Q: How does a nanobody grip a surface where charged arginines lie among greasy side chains, a tyrosine and glycine-containing loops? The target is ferrous iron transport protein A from Agrococcus.

Target sequence: MAIMSSTQRGTAPRAAHVATRRVRDDLWRVVSASGLALGYIARVEGPGGPAFESRRLLPGGTTLLPIGRGWSLDDALACFTGP

Starting nanobody: EVQLVESGGGLVQPGGSLRLSCAASGRTSSINHMAWFRQAPGQEREFVAGISWSDGRTLYADSVRGRFTNSRDNSKNTLYLQMNSLRAEDTAVYYCAASRSDLLTDLLFKENADYWGQGTLVTVSS

In silico complex, binder last:
């Protein structure tokens, strides 16, 4: 699991406005500071081994749009702090 | 434990209406959200409509928004789905689901439902 480098994420000033809450062993809910669900992160199998896929919940709907992958939860969480 | 029993399915022509019911019984005080899912042949079970049991907030799949309405009767622990303007693509087995999760959007994932009903068949055919 050397690919799970995660320490450069949790201290970024703008990233402090999102958080994760684990809902299953392989699924995390991404929430804003107000508790609004922004999307989900799922642990998935990828070509280089396990990865974390970010899925944005589109406004007003039920569509979960894949928006990126990372080797750690923190890397995947960064997908929710940018456009 | 919680038991969910659906009813109200049937055969209807395109453009028609049906009302589904889901009666909940047992230890229902632990339920925070309820939802309808549906499954057409050869497809995965998909979210249709959900409702927060405490405050009545609703969530609808884009394919049904404006045509289907979730509602509840807390005195009877019953969830309703009013389906209007039915189309052939609405043909499916409709399942009631309930969740102890603290957010309704967790029910967008069928794996987060804690309880399921047996399903009721809706066929939309001319």
């Amino acid at each position: 699991m050397a690919i799970m480098s995660s320490t450069q994420r949790g201290t970024a000033p703008r990233a402090a406005h999102v958080a994760t809450r684990r809902v299953r062993d392989d699924l995390w809910r991404v929430v804003s500071a107000s508790g609004l669900a922004l999307g989900y992160i799922a642990r998935v199998e990828g070509p280089g081994g396990p990865a974390f896929e970010s899925r944005r919940l589109l406004p007003g709907g039920t569509t979960l749009l894949p928006i990126g992958r990372g080797w750690s939860l923190d890397d995947a969480l960064a997908c929710f702090t940018g456009p | 434990e919680v038991q969910l029993v659906e009813s109200g399915g049937g055969l209807v022509q395109p453009g028609g209406s049906l009302r589904l019911s889901c009666a909940a019984s047992g230890r229902t005080s632990s339920i925070n959200h309820m939802a309808w899912f549906r499954q057409a042949p050869g497809q995965e079970r998909e979210f249709v409509a959900g409702i927060s049991w405490s405050d009545g907030r609703t969530l609808y799949a884009d394919s049904v928004r404006g045509r289907f309405t979730n509602s509840r009767d807390n005195s009877k622990n019953t969830l309703y789905l009013q389906m209007n303007s039915l189309r052939a693509e609405d043909t499916a087995v409709y399942y009631c689901a309930a969740s102890r999760s603290d957010l309704l959007t967790d029910l967008l994932f069928k794996e987060n439902a804690d309880y399921w009903g047996q399903g009721t068949l809706v066929t939309v055919s001319s």

A: It has to satisfy charges and hydrogen bonds while covering hydrocarbon, here mainly with its CDR3 loop. All structures and binding effects below are a model's predictions, not measurements. Numbering runs sequentially along each chain, and each variant edits the template, the best nanobody so far.

Q: What is the verdict on Leu59→Phe + Asp102→Glu: tighter, looser or the same?

A: Predicted looser. In the template, CDR2's Leu59 touches target Thr62, and CDR3's Asp102 forms salt bridges with target Arg21 and Arg29. Both replacements are larger, but the variant has no reliable pose, so neither can be singled out.

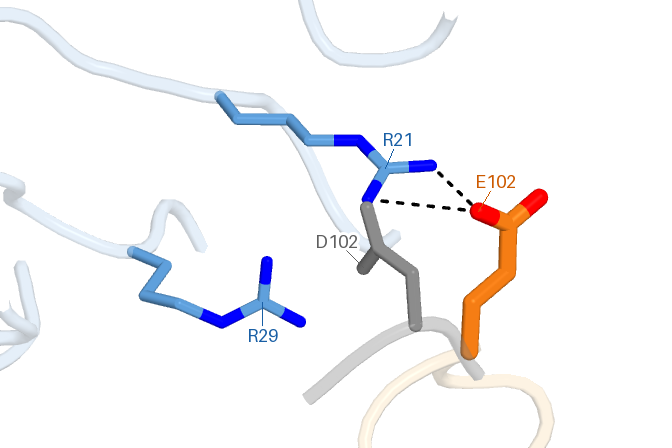
Asp102→Glu near Arg21 and Arg29, with the old side chain gray, the new one orange and target residues blue. In every panel, a dashed line is a polar contact in that particular model; the text counts only contacts that most of the models share.

Q: Would ordering Thr105→Leu + Phe109→Leu give me a better binder?

A: No, a predicted equivalent, so the template stays. Leu105 loses threonine's side-chain hydrogen bond to target Tyr40 but keeps the backbone one. Leu109 meets target Leu27, Tyr40 and Leu64, as phenylalanine does. New bonds elsewhere, including to target Arg24, may offset the losses.

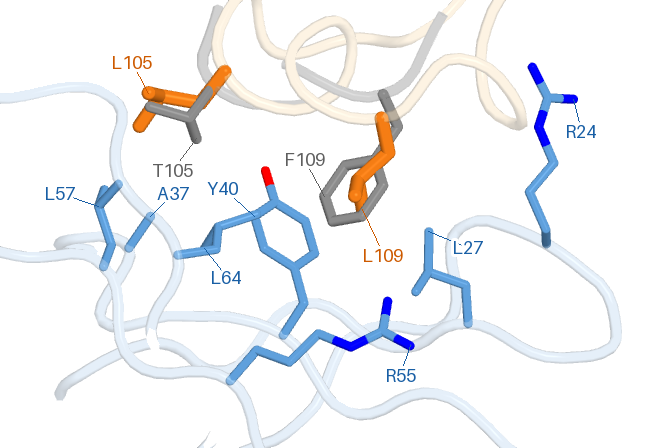
Thr105→Leu and Phe109→Leu with target Leu27, Tyr40, Leu57 and Leu64.

Q: Does the nanobody bind better with Leu103→Tyr?

A: Yes, far better in the prediction, and this becomes the template. Leucine touches only target Arg29. Tyrosine also reaches Val31, Gly35 and Ala37 and hydrogen-bonds to the Gly35 backbone. A flat ring with a polar tip seems to suit these small residues, even though the binder's Asp102 loses its salt bridges.

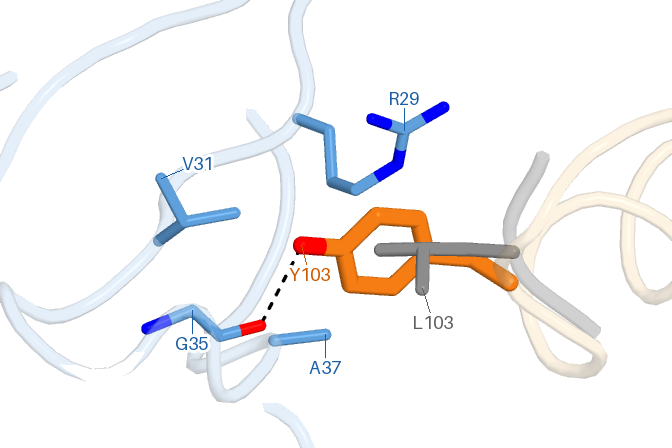
Leu103→Tyr with target Arg29, Val31, Gly35 and Ala37.

Q: Tighter, looser or unchanged with Asp106→Ser?

A: Predicted much looser, with no dependable pose. Aspartate pairs with target Arg29 and hydrogen-bonds to Tyr40 through both backbone and side chain. Serine is shorter and uncharged, so it probably cannot sustain that network.

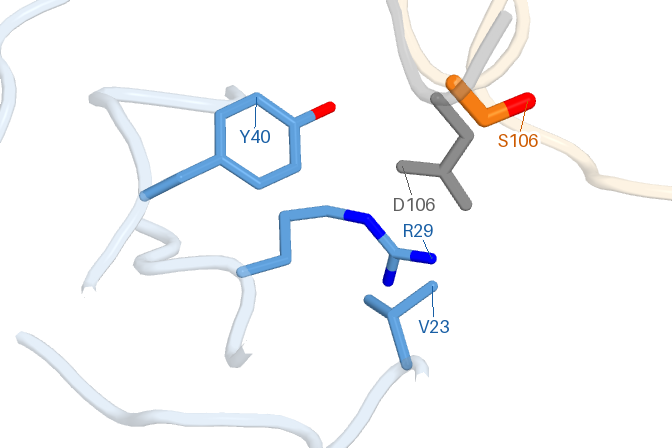
Asp106→Ser overlaid on the template's pose, with target Val23, Arg29 and Tyr40.

Q: Would Tyr103→Pro be an upgrade?

A: No, it is expected to bind worse. Proline keeps the contact with target Arg29 but gives up Val31, Gly35 and Ala37, along with the hydrogen bond. It apparently lacks the reach.

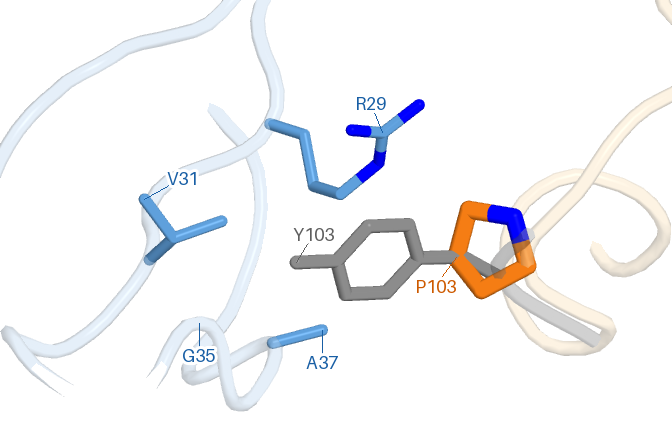
Tyr103→Pro with target Arg29, Val31, Gly35 and Ala37.

Q: Does Phe109→Tyr improve binding?

A: Yes, the model favors it, and it joins the template. The ring still rests against target Leu27, Tyr40 and Leu64, while the added hydroxyl hydrogen-bonds to Arg55. The gain likely comes from adding a polar partner without sacrificing hydrophobic contact.

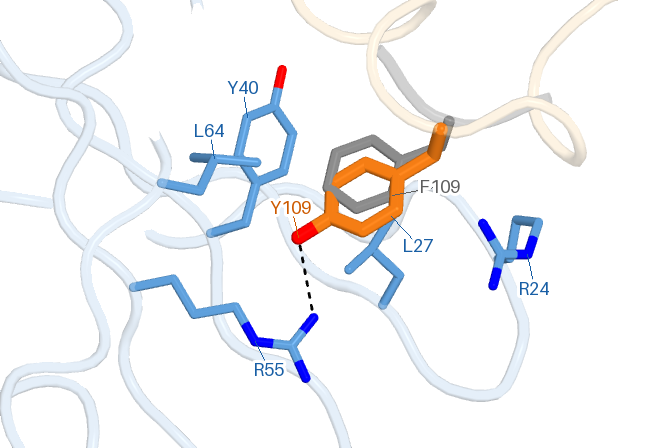
Phe109→Tyr with target Leu27, Tyr40, Arg55 and Leu64.

Q: And the verdict on Asn112→Lys?

A: Much looser by prediction, and no convincing pose emerges. Asparagine hydrogen-bonds to target Arg24. Lysine would put a long, positive side chain beside that arginine, plausibly causing repulsion or crowding.

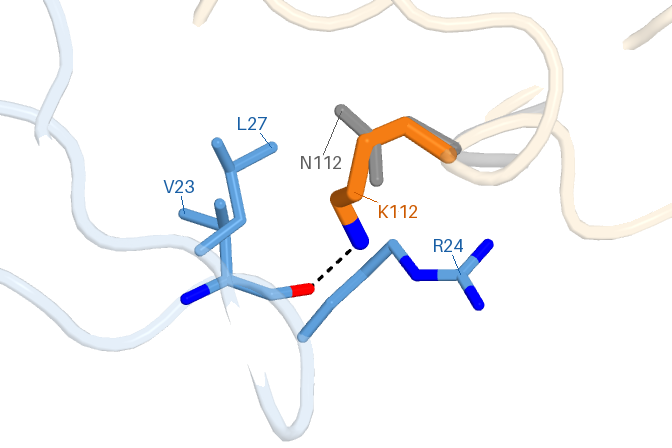
Asn112→Lys with target Val23, Arg24 and Leu27.

Q: Would Asp106→Glu + Leu108→Tyr get me a better binder?

A: No, a far worse one is predicted, with its placement uncertain. Glutamate keeps the charge but may overshoot target Arg29 and Tyr40. Tyrosine adds bulk where leucine meets target Thr62 and Leu64. Either could be responsible.

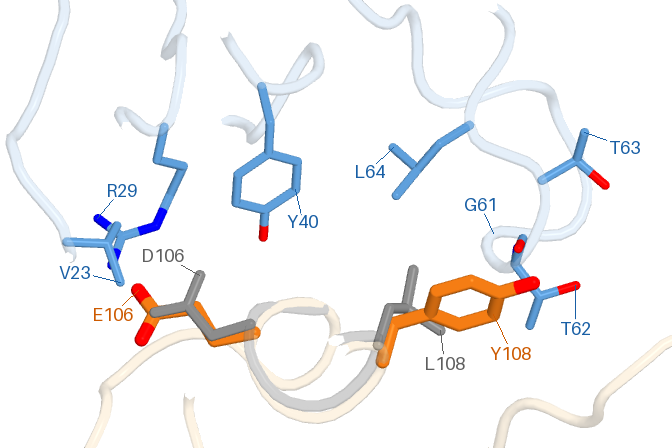
Asp106→Glu and Leu108→Tyr overlaid on the template's pose, with target Arg29, Tyr40, Thr62 and Leu64.

Q: Is binding better with Asn112→Phe?

A: No, it is computed to be far worse. The ring touches target Val23, Arg24 and Leu27, but the hydrogen bond to Arg24 goes, and the binder's Thr105 loses its packing against target Tyr40. The bulk may nudge the loop out of place.

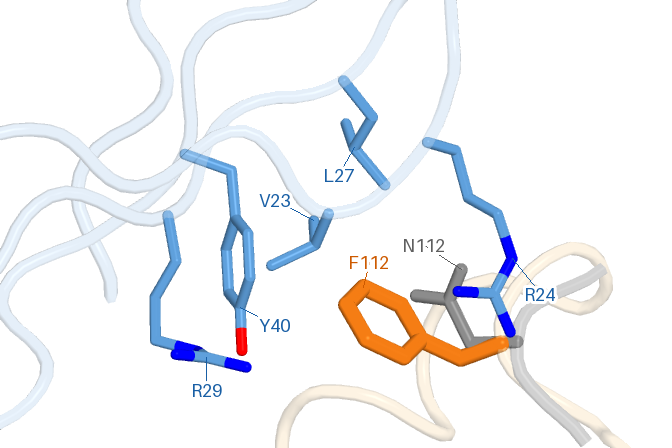
Asn112→Phe with target Val23, Arg24, Leu27 and Tyr40.

Q: How about Leu108→Ile + Asn112→Val: tighter, looser or the same?

A: Predicted tighter, and both edits enter the template. Ile108 keeps target Thr62 but leaves Leu64. Val112 trades asparagine's side-chain hydrogen bond for a backbone one to target Arg24 and nestles against Val23 and Arg24. The binder's Asp106 also gains contact with target Val23 and Tyr40. Compact, branched side chains may seat the loop better, though the credit cannot be divided.

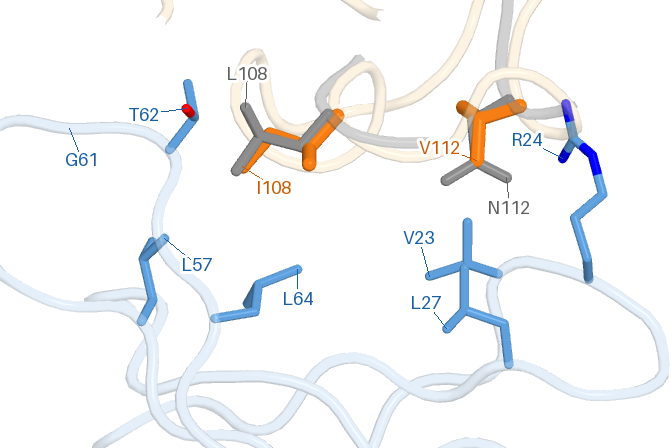
Leu108→Ile and Asn112→Val with target Val23, Arg24, Thr62 and Leu64.

Q: Would I gain by ordering Tyr103→Leu + Thr105→Ser?

A: No, predicted binding is worse. Leu103 abandons target Gly35 and Ala37, keeping only Arg29. Ser105 preserves the hydrogen bonds to target Tyr40 but, lacking threonine's methyl, loses Leu57. The earlier comparison at 103 suggests tyrosine's removal contributes.

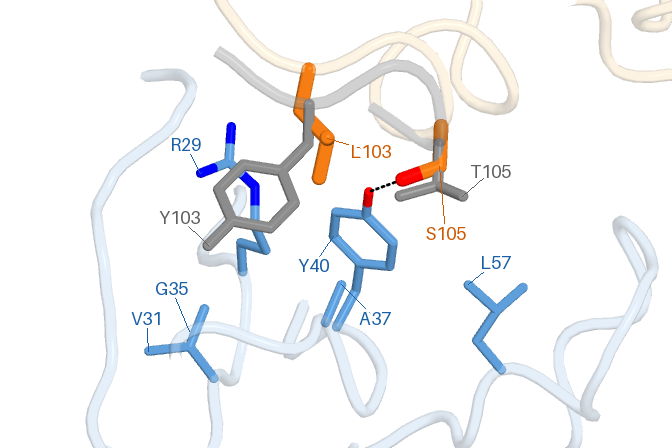
Tyr103→Leu and Thr105→Ser with target Arg29, Gly35, Ala37, Tyr40 and Leu57.

Q: Does Asp106→Thr strengthen binding?

A: No, the prediction is far weaker, without a trustworthy pose. Threonine can hydrogen-bond but, like serine, cannot replace the salt bridge to target Arg29. Its branching may also fit poorly against Val23 and Tyr40.

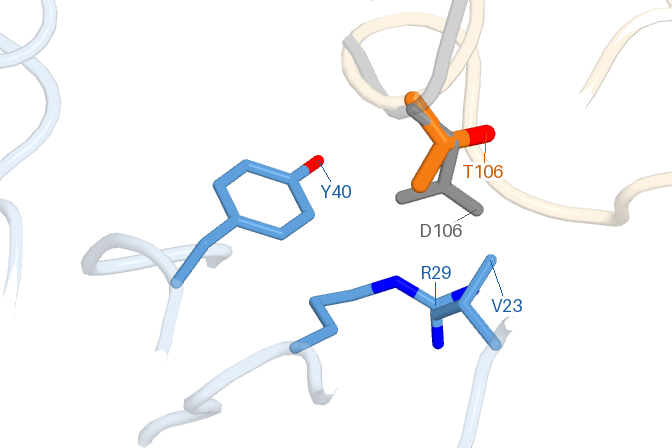
Asp106→Thr overlaid on the template's pose, with target Val23, Arg29 and Tyr40.

Q: Which way does Val112→Asp go?

A: Much looser, the model predicts. Aspartate gains a salt bridge to target Arg24 but loses valine's backbone bond and its packing against Val23 and Arg24. The binder's Glu111 swaps its backbone bond to that arginine for a salt bridge, while Asp114 loses its own. Charge pairing seems a poor substitute for close fit here.

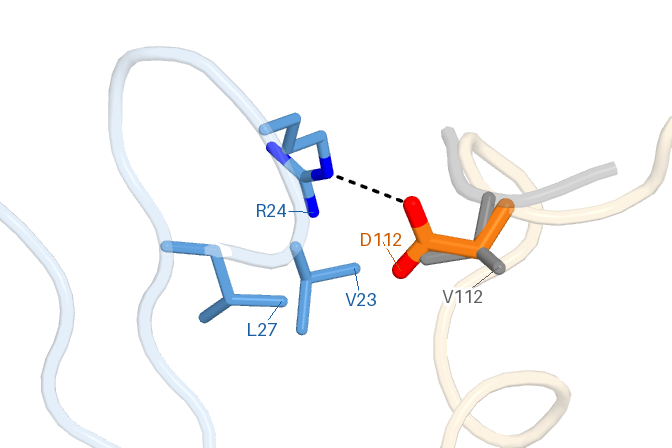
Val112→Asp with target Val23, Arg24 and Leu27.

Q: Would Ile108→Met make a better binder?

A: No, a worse one by prediction. Methionine keeps target Thr62 and adds Leu64, while the binder's Leu59 loses target Gly61. Its flexibility may carry a cost, but the contacts do not clearly explain the drop.

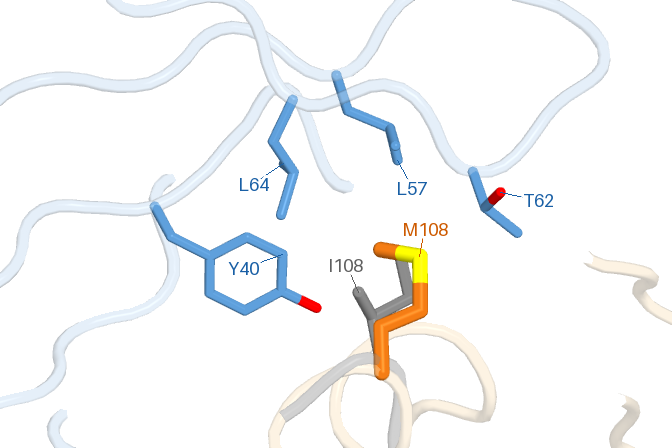
Ile108→Met with target Tyr40, Leu57, Thr62 and Leu64.

Q: Does it bind better with Thr105→Tyr + Glu111→Pro?

A: No, far worse is expected, and the pose is unresolved. Tyrosine may crowd threonine's place beside target Tyr40 and Leu57. Proline constrains a backbone that hydrogen-bonds to target Arg24 in the template. The two effects cannot be separated.

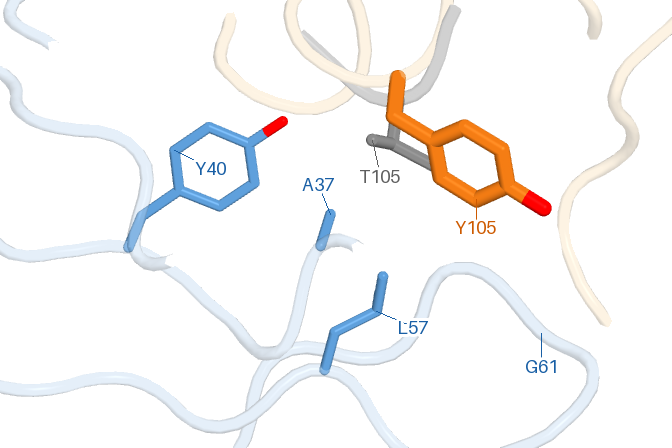
Thr105→Tyr with target Ala37, Tyr40, Leu57 and Gly61.

Q: Your verdict on Tyr103→Ile + Val112→Gly?

A: Predicted much looser. Ile103 keeps target Arg29 and Ala37 but loses Gly35 and its hydrogen bond. Gly112 only grazes target Val23 and Arg24. Both losses may matter, and new bonds from the binder's Ser101 and Asp102 to target Arg29 do not compensate.

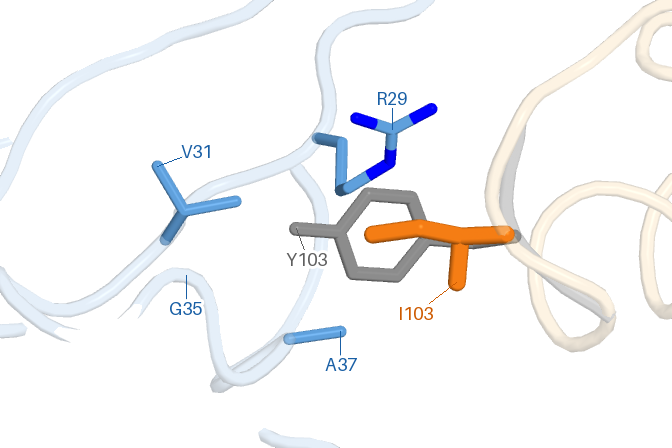
Tyr103→Ile with target Arg29, Val31, Gly35 and Ala37.

Q: Would ordering Ala113→Tyr improve on the template?

A: No, it is modelled as far worse. Either side chain hardly reaches target Arg24, so direct contacts do not explain this. The ring may reshape CDR3: the binder's Tyr103 shifts from target Gly35 toward Ala37, and Asp106 loses packing against target Tyr40.

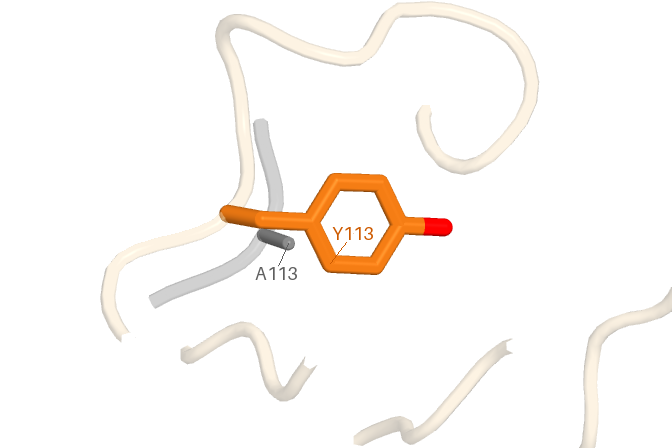
Ala113→Tyr, with no target residue close enough to be drawn.

Q: Is binding any better with Glu111→Asn?

A: No, it is predicted to be about the same, so the template stays. Both residues hydrogen-bond to target Arg24 through their backbone, which probably makes the side-chain charge dispensable.

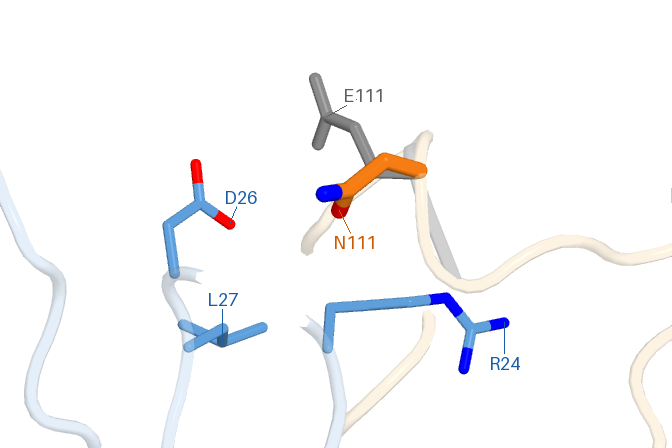
Glu111→Asn with target Arg24, Asp26 and Leu27.

Q: Which design is best overall?

A: The one carrying Leu103→Tyr + Leu108→Ile + Phe109→Tyr + Asn112→Val. It is predicted to bind far better than the start, with a confidently modelled interface.

Final nanobody: EVQLVESGGGLVQPGGSLRLSCAASGRTSSINHMAWFRQAPGQEREFVAGISWSDGRTLYADSVRGRFTNSRDNSKNTLYLQMNSLRAEDTAVYYCAASRSDYLTDLIYKEVADYWGQGTLVTVSS

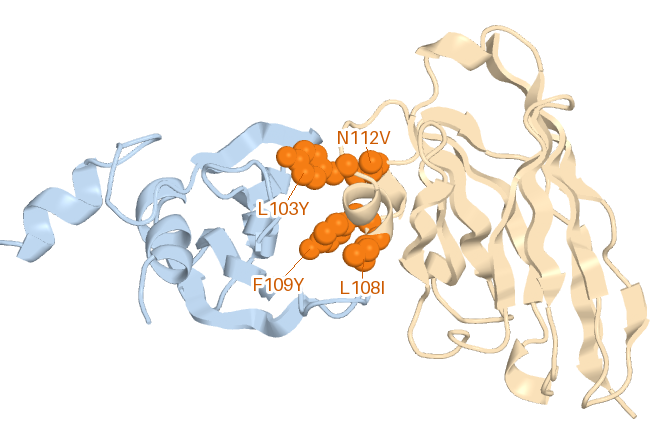
The whole final complex, with the target pale blue, the binder pale orange and side chains that differ from the start as orange spheres.

Q: What does this target want from a binder?

A: The predictions favor a CDR3 anchored by Asp106, whose short, acidic side chain engages target Arg29 and Tyr40. They favor tyrosines that combine ring contact with a hydrogen bond: at 103 for the target's Gly35 loop, and at 109 for its Leu27, Tyr40 and Leu64 patch and nearby Arg55.

Compact, branched residues fill out the interface: Thr105 beside target Tyr40 and Leu57, Ile108 against Thr62, and Val112 against Val23 and Arg24. Position 111 contributes through its backbone and tolerates asparagine.

The predictions argue against replacing Asp106, shrinking Tyr103, using methionine at 108, placing charge or a large ring at 112, or putting a bulky ring at 113. An extra contact or salt bridge appears to help only when the rest of the loop stays well seated.